The binder covers a largely nonpolar surface on a helix-turn-helix transcriptional regulator from Arthrobacter, formed by several helices and a long loop near the C terminus. It is a 68-residue minibinder with three helices, the second of which makes most of the contacts. All structures and binding outcomes here are computational predictions, and none has been measured.

Target sequence: MASLRRGAITPKTNIKTPTDIGAIIRARRQDRALSQQALADRAGVSRKFLIDLEAGHERAELGKTLAILAALGLSLEATDPIPRGRDYDPARRDYAQTFTELLANRDFEFAIKMLADYATASLKAGKPLLQRSPRLKDPHWSAALAGITNYTAHRLGQPAPSWTRRIKPLDTAWMPSPTGTSENP

Starting binder, the first running best: MSEEERYEKYLKKESKKVEKRAKKLIKELGIDPKSFEAQSVMMFYYVYYMYFKYTFEEVEEILKEEFQ

Co-folded model of the target and the binder:
């Protein structure tokens, strides 16, 4: 899964000040050969906002700052100095429960991110972390998760978990809606 | 139009672009559109473009290397 490794979240620096964030943004932008205008356009912010942010101005708007980081393929990670429970460890996360709750809450944007997290954690662990059926009700999400699980197993040189063979492939490739559940009568 | 409604409209518009490009890529790669492999291309295209903000060109380069 070389594509997932390129897209993995990689926290790089302990960030304490606006100057820290500004310097990281400038360095990554320059590494990608992007002008300030091009990055601002990708992030949906003004060029002036980006200039001020790269300069370390203290009152940068958080939502726009996160949009810039996302446009650079960067993320912020808040660390718990006393991490506990399986939800803080991607290898121990209960993915079946996590997907069930995300879909029940119609949090499709995060459910899509969680697919990438699941695949990444499975590759790092050396096995698909869903060894049992997640028992999702939505046939599209069931097929998507089975497909990622099969592909992960294939990349690792392993047979796919048996539950994936009980999931019917879709009649055509499906793209989830980040704002709604795909309903199939 | 509320800010939430504008964001949802943006997501729907961008998602449709991704779907169209991903289906074209599946066809170009000779992948059976009814396969789990095709579904994986759809999901990874979406994640790389919509979440990680790669350009269409970057996503397609990555996926072509992965799913040849």
């Amino acid at each position: 899964m070389a594509s997932l490794r390129r897209g993995a979240i990689t926290p790089k620096t302990n960030i304490k000040t606006p100057t820290d964030i500004g310097a990281i943004i400038r360095a990554r932008r320059q590494d990608r050969a992007l002008s300030q205008q091009a990055l601002a356009d990708r992030a949906g912010v003004s060029r002036k906002f980006l200039i001020d942010l790269e300069a370390g101005h203290e009152r940068a708007e958080l939502g726009k700052t996160l949009a810039i980081l996302a446009a650079l393929g960067l993320s912020l990670e808040a660390t718990d100095p006393i991490p506990r429970g399986r939800d803080y460890d991607p290898a121990r996360r209960d993915y079946a429960q996590t997907f069930t709750e995300l879909l029940a809450n119609r949090d499709f944007e995060f459910a899509i991110k969680m697919l990438a997290d699941y695949a990444t954690a499975s590759l790092k662990a050396g096995k698909p972390l869903l060894q049992r059926s997640p028992r999702l009700k939505d046939p599209h999400w069931s097929a998507a998760l089975a497909g990622i699980t099969n592909y992960t197993a294939h990349r690792l040189g392993q047979p796919a978990p048996s539950w994936t063979r009980r999931i019917k492939p879709l009649d055509t490739a499906w793209m989830p809606s980040p704002t709604g559940t795909s309903e199939n009568p | 139009m509320s800010e939430e409604e504008r964001y949802e409209k943006y997501l729907k518009k961008e998602s449709k672009k991704v779907e169209k490009r991903a289906k074209k890529l599946i066809k170009e790669l000779g992948i059976d559109p009814k396969s789990f492999e095709a579904q994986s291309v759809m999901m990874f295209y979406y994640v790389y473009y919509m979440y990680f903000k790669y350009t269409f060109e970057e996503v397609e380069e990555i996926l072509k290397e992965e799913f040849q």

Adding L11→G, F44→Q, F52→N and L63→F to the binder should weaken binding. Binder L11 originally rests against target P178 and T179, and F44 against target I148 and Y151, while F52 and L63 make little or no contact. The mutant cannot be placed reliably. Loss of nonpolar surface and a helix loosened by glycine are plausible causes.

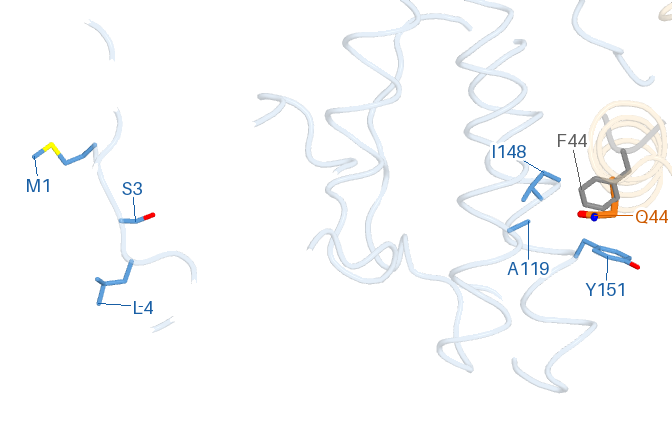
F44→Q near target A119, I148 and Y151, with the old side chain gray, the new one orange and target residues blue. The close-ups each come from a single predicted structure, whose polar contacts are dashed; a bond that most other predictions lack is treated as absent in the text.

Carrying Y7→R, the binder is predicted to roughly match the running best. A hydrogen bond from helix 1 to target E109 becomes a salt bridge, apparently an even trade. Y7 stays.

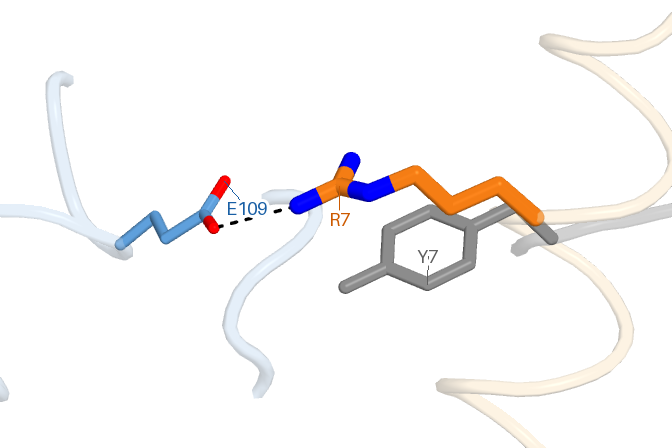
Y7→R beside target E109.

The sequence containing K53→Y is expected to bind more loosely. Binder K53, in the loop after helix 2, lies against target A70 and A71, and with tyrosine no dependable binding mode emerges. A rigid ring may suit this spot less than a flexible, charged chain.

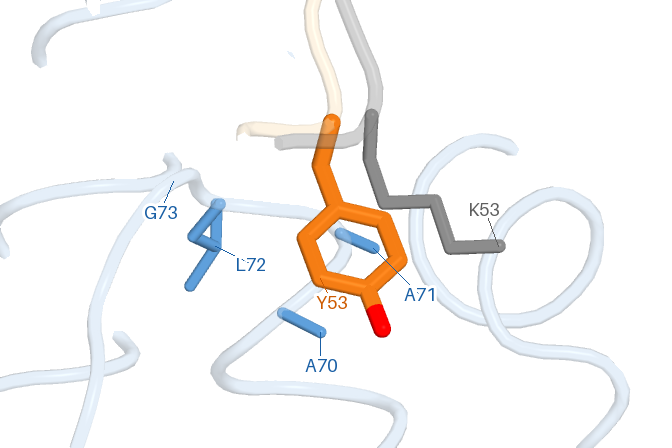
K53→Y, laid onto the earlier pose, near target A70, A71, L72 and G73.

Were the binder to take on E19→S and F52→D, predicted binding would improve. Binder residue 19 touches target M175 either way. F52 grazes target A70 and G73, whereas D52 grazes R28 and G73. An acid near arginine may help, but the contacts are faint and neither swap is isolated. This mutant becomes the running best.

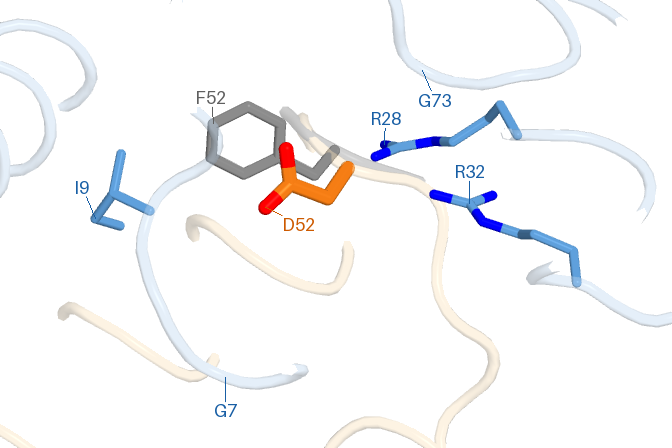
F52→D near target R28, R32 and G73.

Computed affinity following E8→D, L11→I, F36→E and I62→M is far lower, and the complex is poorly defined. Beforehand, binder E8 and L11 meet target T179 and its neighbors, I62 meets target R6, and F36 fills a pocket lined by target A143, A146, G147, I167 and P169. Burying a charge there is the likeliest of several possible causes.

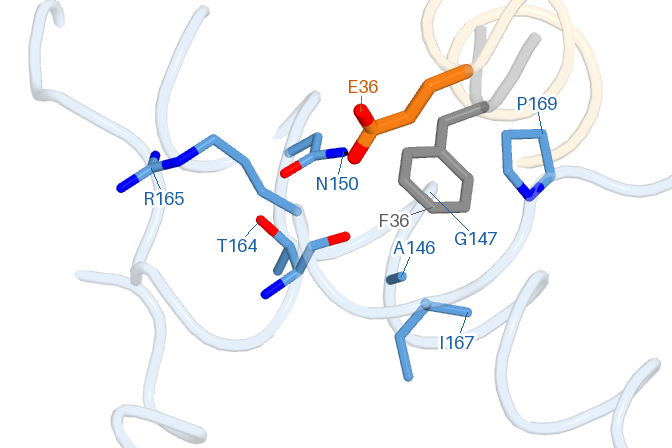
F36→E among target A146, G147, I167 and P169.

Adding K53→L should make binding much weaker. Binder K53 now touches target G73, and the leucine mutant finds no convincing placement. Both replacements remove a positive charge, which may matter, although such modest contact does not explain so large a loss.

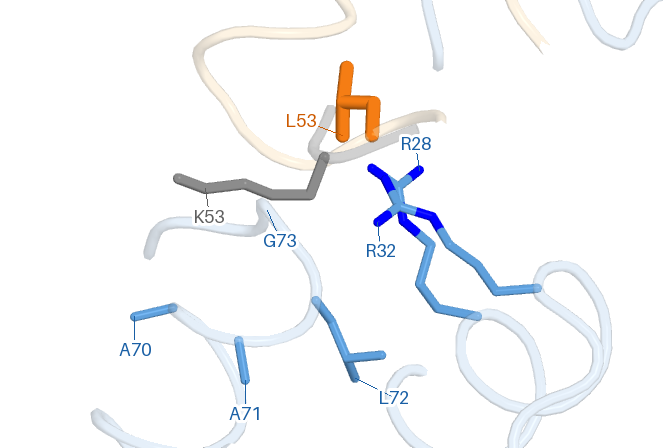
K53→L, laid onto the earlier pose, near target A70, A71 and G73.

Carrying M42→Y, the binder forms a modelled interaction about as strong as that of the running best. Binder M42 lies along target A173, W174 and M175, but tyrosine reaches only M175. The binder shifts, losing a backbone hydrogen bond from its P33 to target A173 while its S15 and K34 gain contacts. These changes seem to cancel, and M42 is retained.

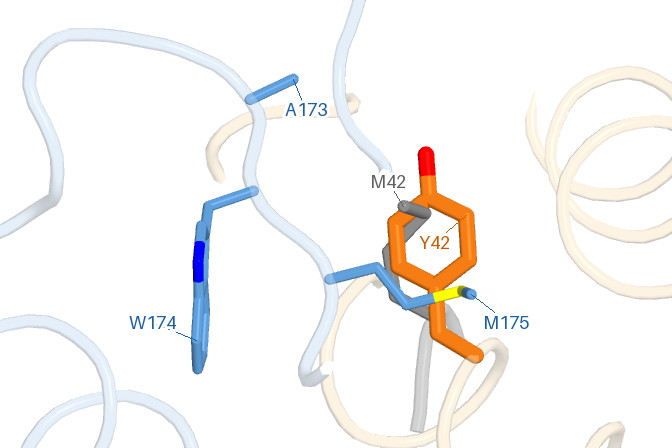
M42→Y beside target A173, W174 and M175.

The sequence containing Y54→L is predicted to bind more tightly. Binder Y54 only brushes target R6, leucine has no persistent partner, and binder L11 loses touch with target T179. The contacts do not account for the gain, which might arise within the binder's own loop. L54 is carried forward.

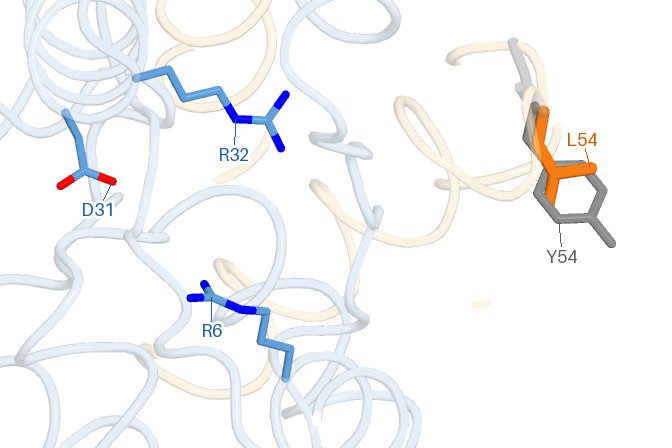
Y54→L near target R6, D31 and R32.

Were the binder to take on K23→E, K34→D, S40→N and Y46→F, a large loss of binding would be expected. Binder K23 and S40 give up hydrogen bonds to the backbone of target P185 and G147, respectively, and residue 34 leaves target D171, perhaps through charge repulsion. The binder docks differently, moving its residue 46 from target I112 and M175 to N150, Y151 and H154. No single swap can be blamed.

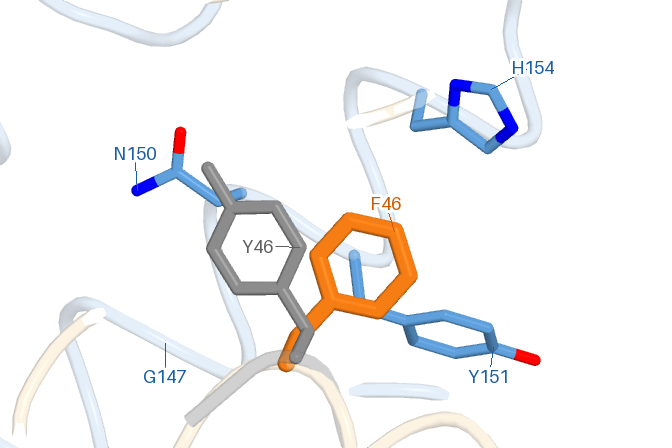
Y46→F, with the old binder laid onto the new pose, near target N150, Y151 and H154.

Predicted affinity following Y7→L, K12→R, M43→L and F44→D falls sharply, with no trustworthy docking arrangement. In the running best, binder Y7 hydrogen-bonds to target E109 and K12 touches target T179. Binder M43 contacts target I112, L115 and P176, and F44 covers target A119, I148 and Y151. Aspartate on that hydrophobic patch is a likely liability, echoing the earlier mutant with glutamine there.

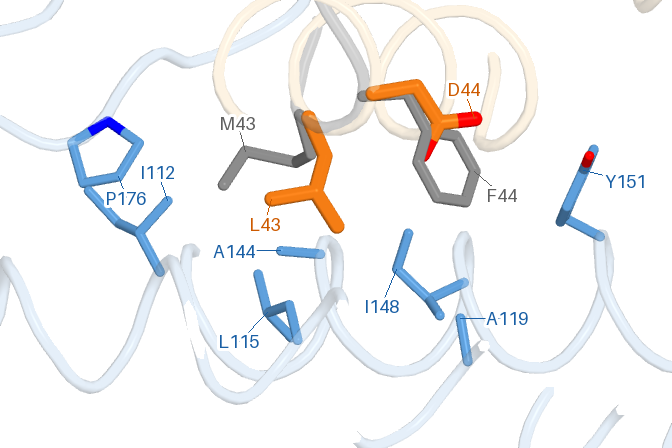
M43→L and F44→D, laid onto the earlier pose, near target I112, L115, I148 and Y151.

Adding F36→E, M42→E and M43→A should weaken binding greatly. The binder relocates: its E36 leaves the pocket to pair with target K124, its E42 pairs with target R155, and its A43 touches target Y151. These salt bridges apparently cannot repay the loss of nonpolar packing along helix 2.

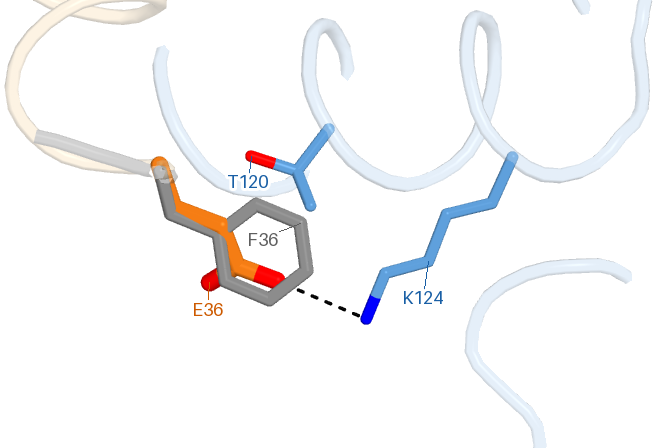
F36→E, with the old binder laid onto the new pose, near target T120 and K124.

Carrying V18→A, K23→H, F36→H and M43→V, the binder is predicted to interact more strongly than the running best. Binder H36 keeps a ring in the pocket and adds hydrogen bonds to the backbone of target T164 and I167, which phenylalanine's side chain cannot make. Binder V43 fits against target L115, I148 and P176, A18 still touches target M175, and H23 hydrogen-bonds to the backbone of target A173. Binder S40 trades its hydrogen bond to target G147 for simple contact. Histidine's bonds in the pocket are an attractive explanation, but credit belongs to the group, and all four swaps are kept.

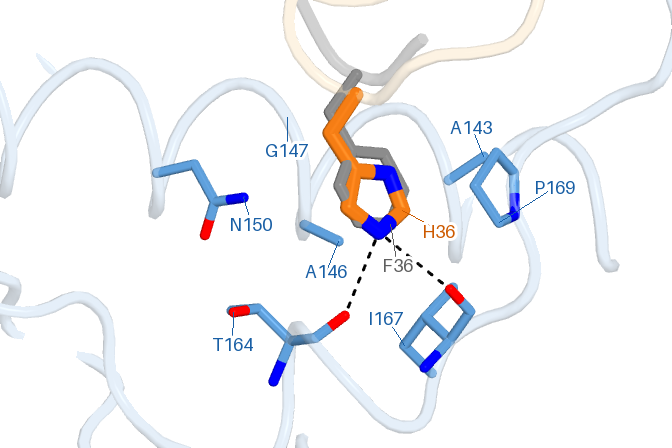
F36→H among target G147, N150, T164, I167 and P169.

The sequence containing S35→L and F67→N is expected to bind far more loosely. Binder residue 35 loses a glancing contact with target P169, and residue 67 no longer meets target Y151. Binder K34 and H36 also lose contacts, so a disturbed approach to the pocket could matter as much as the missing aromatic ring.

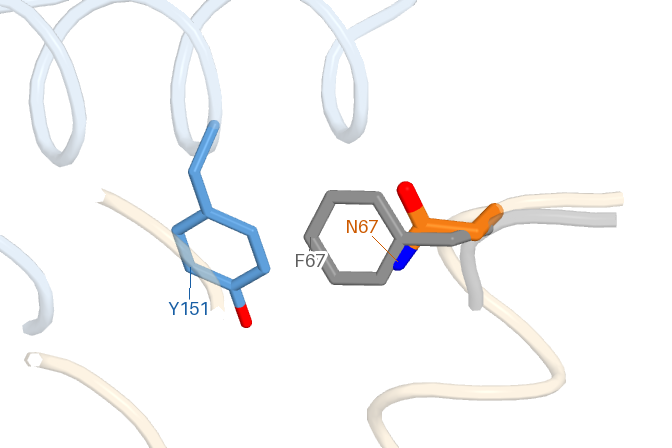
F67→N beside target Y151.

Were the binder to take on K13→R, predicted binding would be essentially unchanged. Neither side chain engages the target consistently, and the charge is conserved. K13 stays.

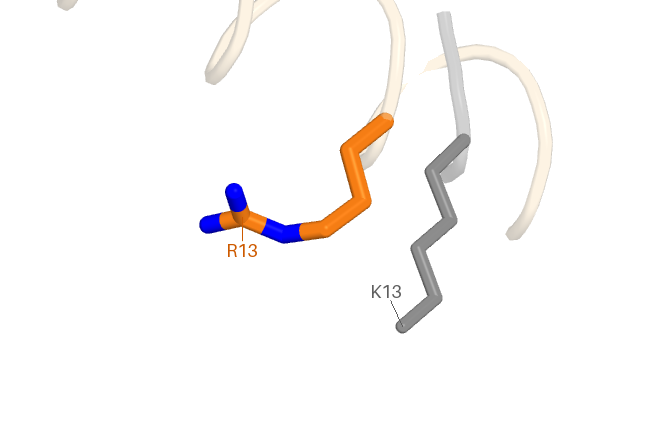
K13→R, with no target residue close enough to be drawn.

Modelled affinity following S19→I, F44→L and Y48→L turns out higher. Binder I19 offers target M175 a nonpolar partner. Binder L44 keeps target I148 and Y151 and exchanges A119 for A8 and I9, while the previously unengaged position 48 also reaches target A8. Binder E66 gains a hydrogen bond to the backbone of that alanine, though H23 loses its bond to target A173. The smaller leucines may let the target's N-terminal segment settle closer. The three swaps enter the running best together.

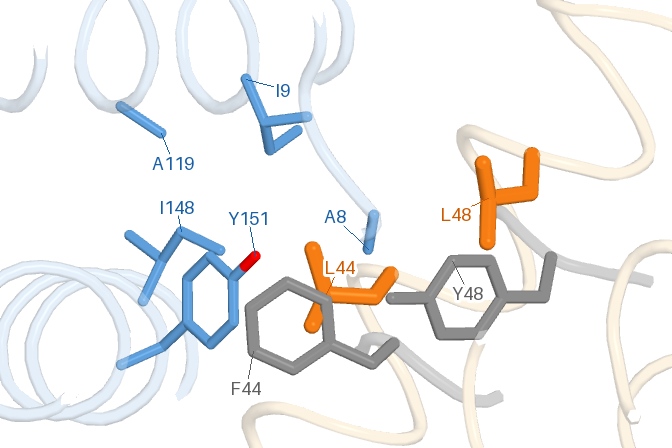
F44→L and Y48→L near target A8, I9, I148 and Y151.

Adding M42→I should make binding much weaker. Isoleucine still touches target A173, W174 and M175, but elsewhere binder H36 loses target N150, V43 loses L115 and Y45 loses M175. Since the bulkier tyrosine was tolerated in an earlier background, branching next to the backbone, which could displace helix 2, is a likelier cause than size. M42 stays.

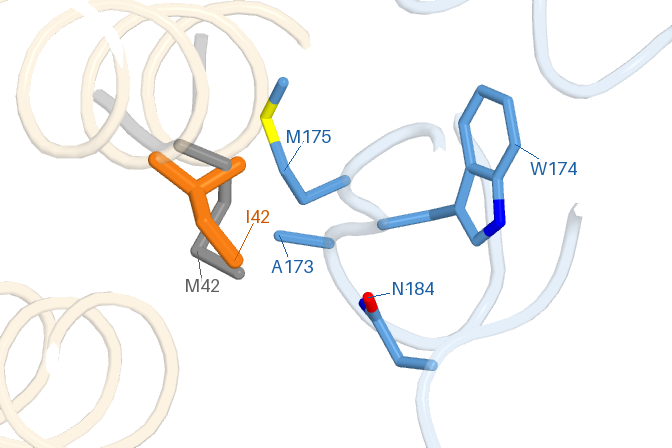
M42→I beside target A173, W174 and M175.

The best design overall is the mutant that gained I19, L44 and L48. It has a confidently modelled interface and is predicted to bind far better than the start.

Final sequence: MSEEERYEKYLKKESKKAIKRAHKLIKELGIDPKSHEAQSVMVLYYVLYMYDKLTFEEVEEILKEEFQ

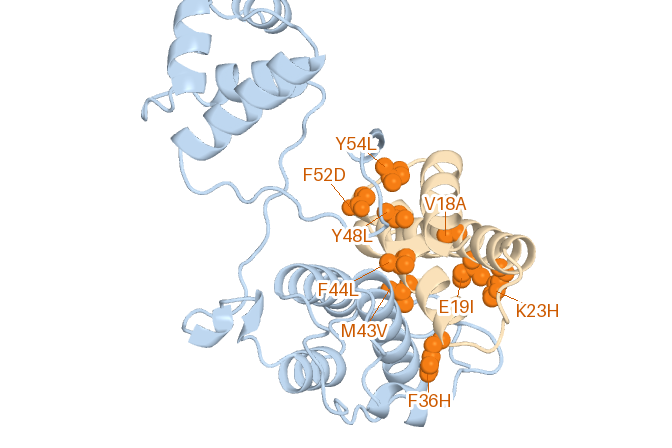
The final complex, with the target pale blue, the binder pale orange and side chains that differ from the start as orange spheres.

The predictions favor an interface carried by a mostly nonpolar binder helix 2. Position 36 suits a ring that can hydrogen-bond to the backbone of target T164 and I167, and Q39 bonds to the backbone of target W174. Methionine at 42 follows the target loop, valine at 43 meets target L115 and P176, and leucines at 44 and 48 together cover target A8, I9, I148 and Y151. Around this core, binder A18, I19 and Y46 contact target M175, E66 and F67 engage target Y151, and D52 pairs with target K12. Tyrosine or arginine serves at binder position 7, and leucine is preferred to tyrosine at 54.

The clearest things to avoid are isoleucine at binder position 42 and leucine or tyrosine in place of K53. On the weaker evidence of combined swaps, the predictions also disfavor acids at 36 and 42, polar residues at 44, and the pairing of leucine at 35 with asparagine at 67.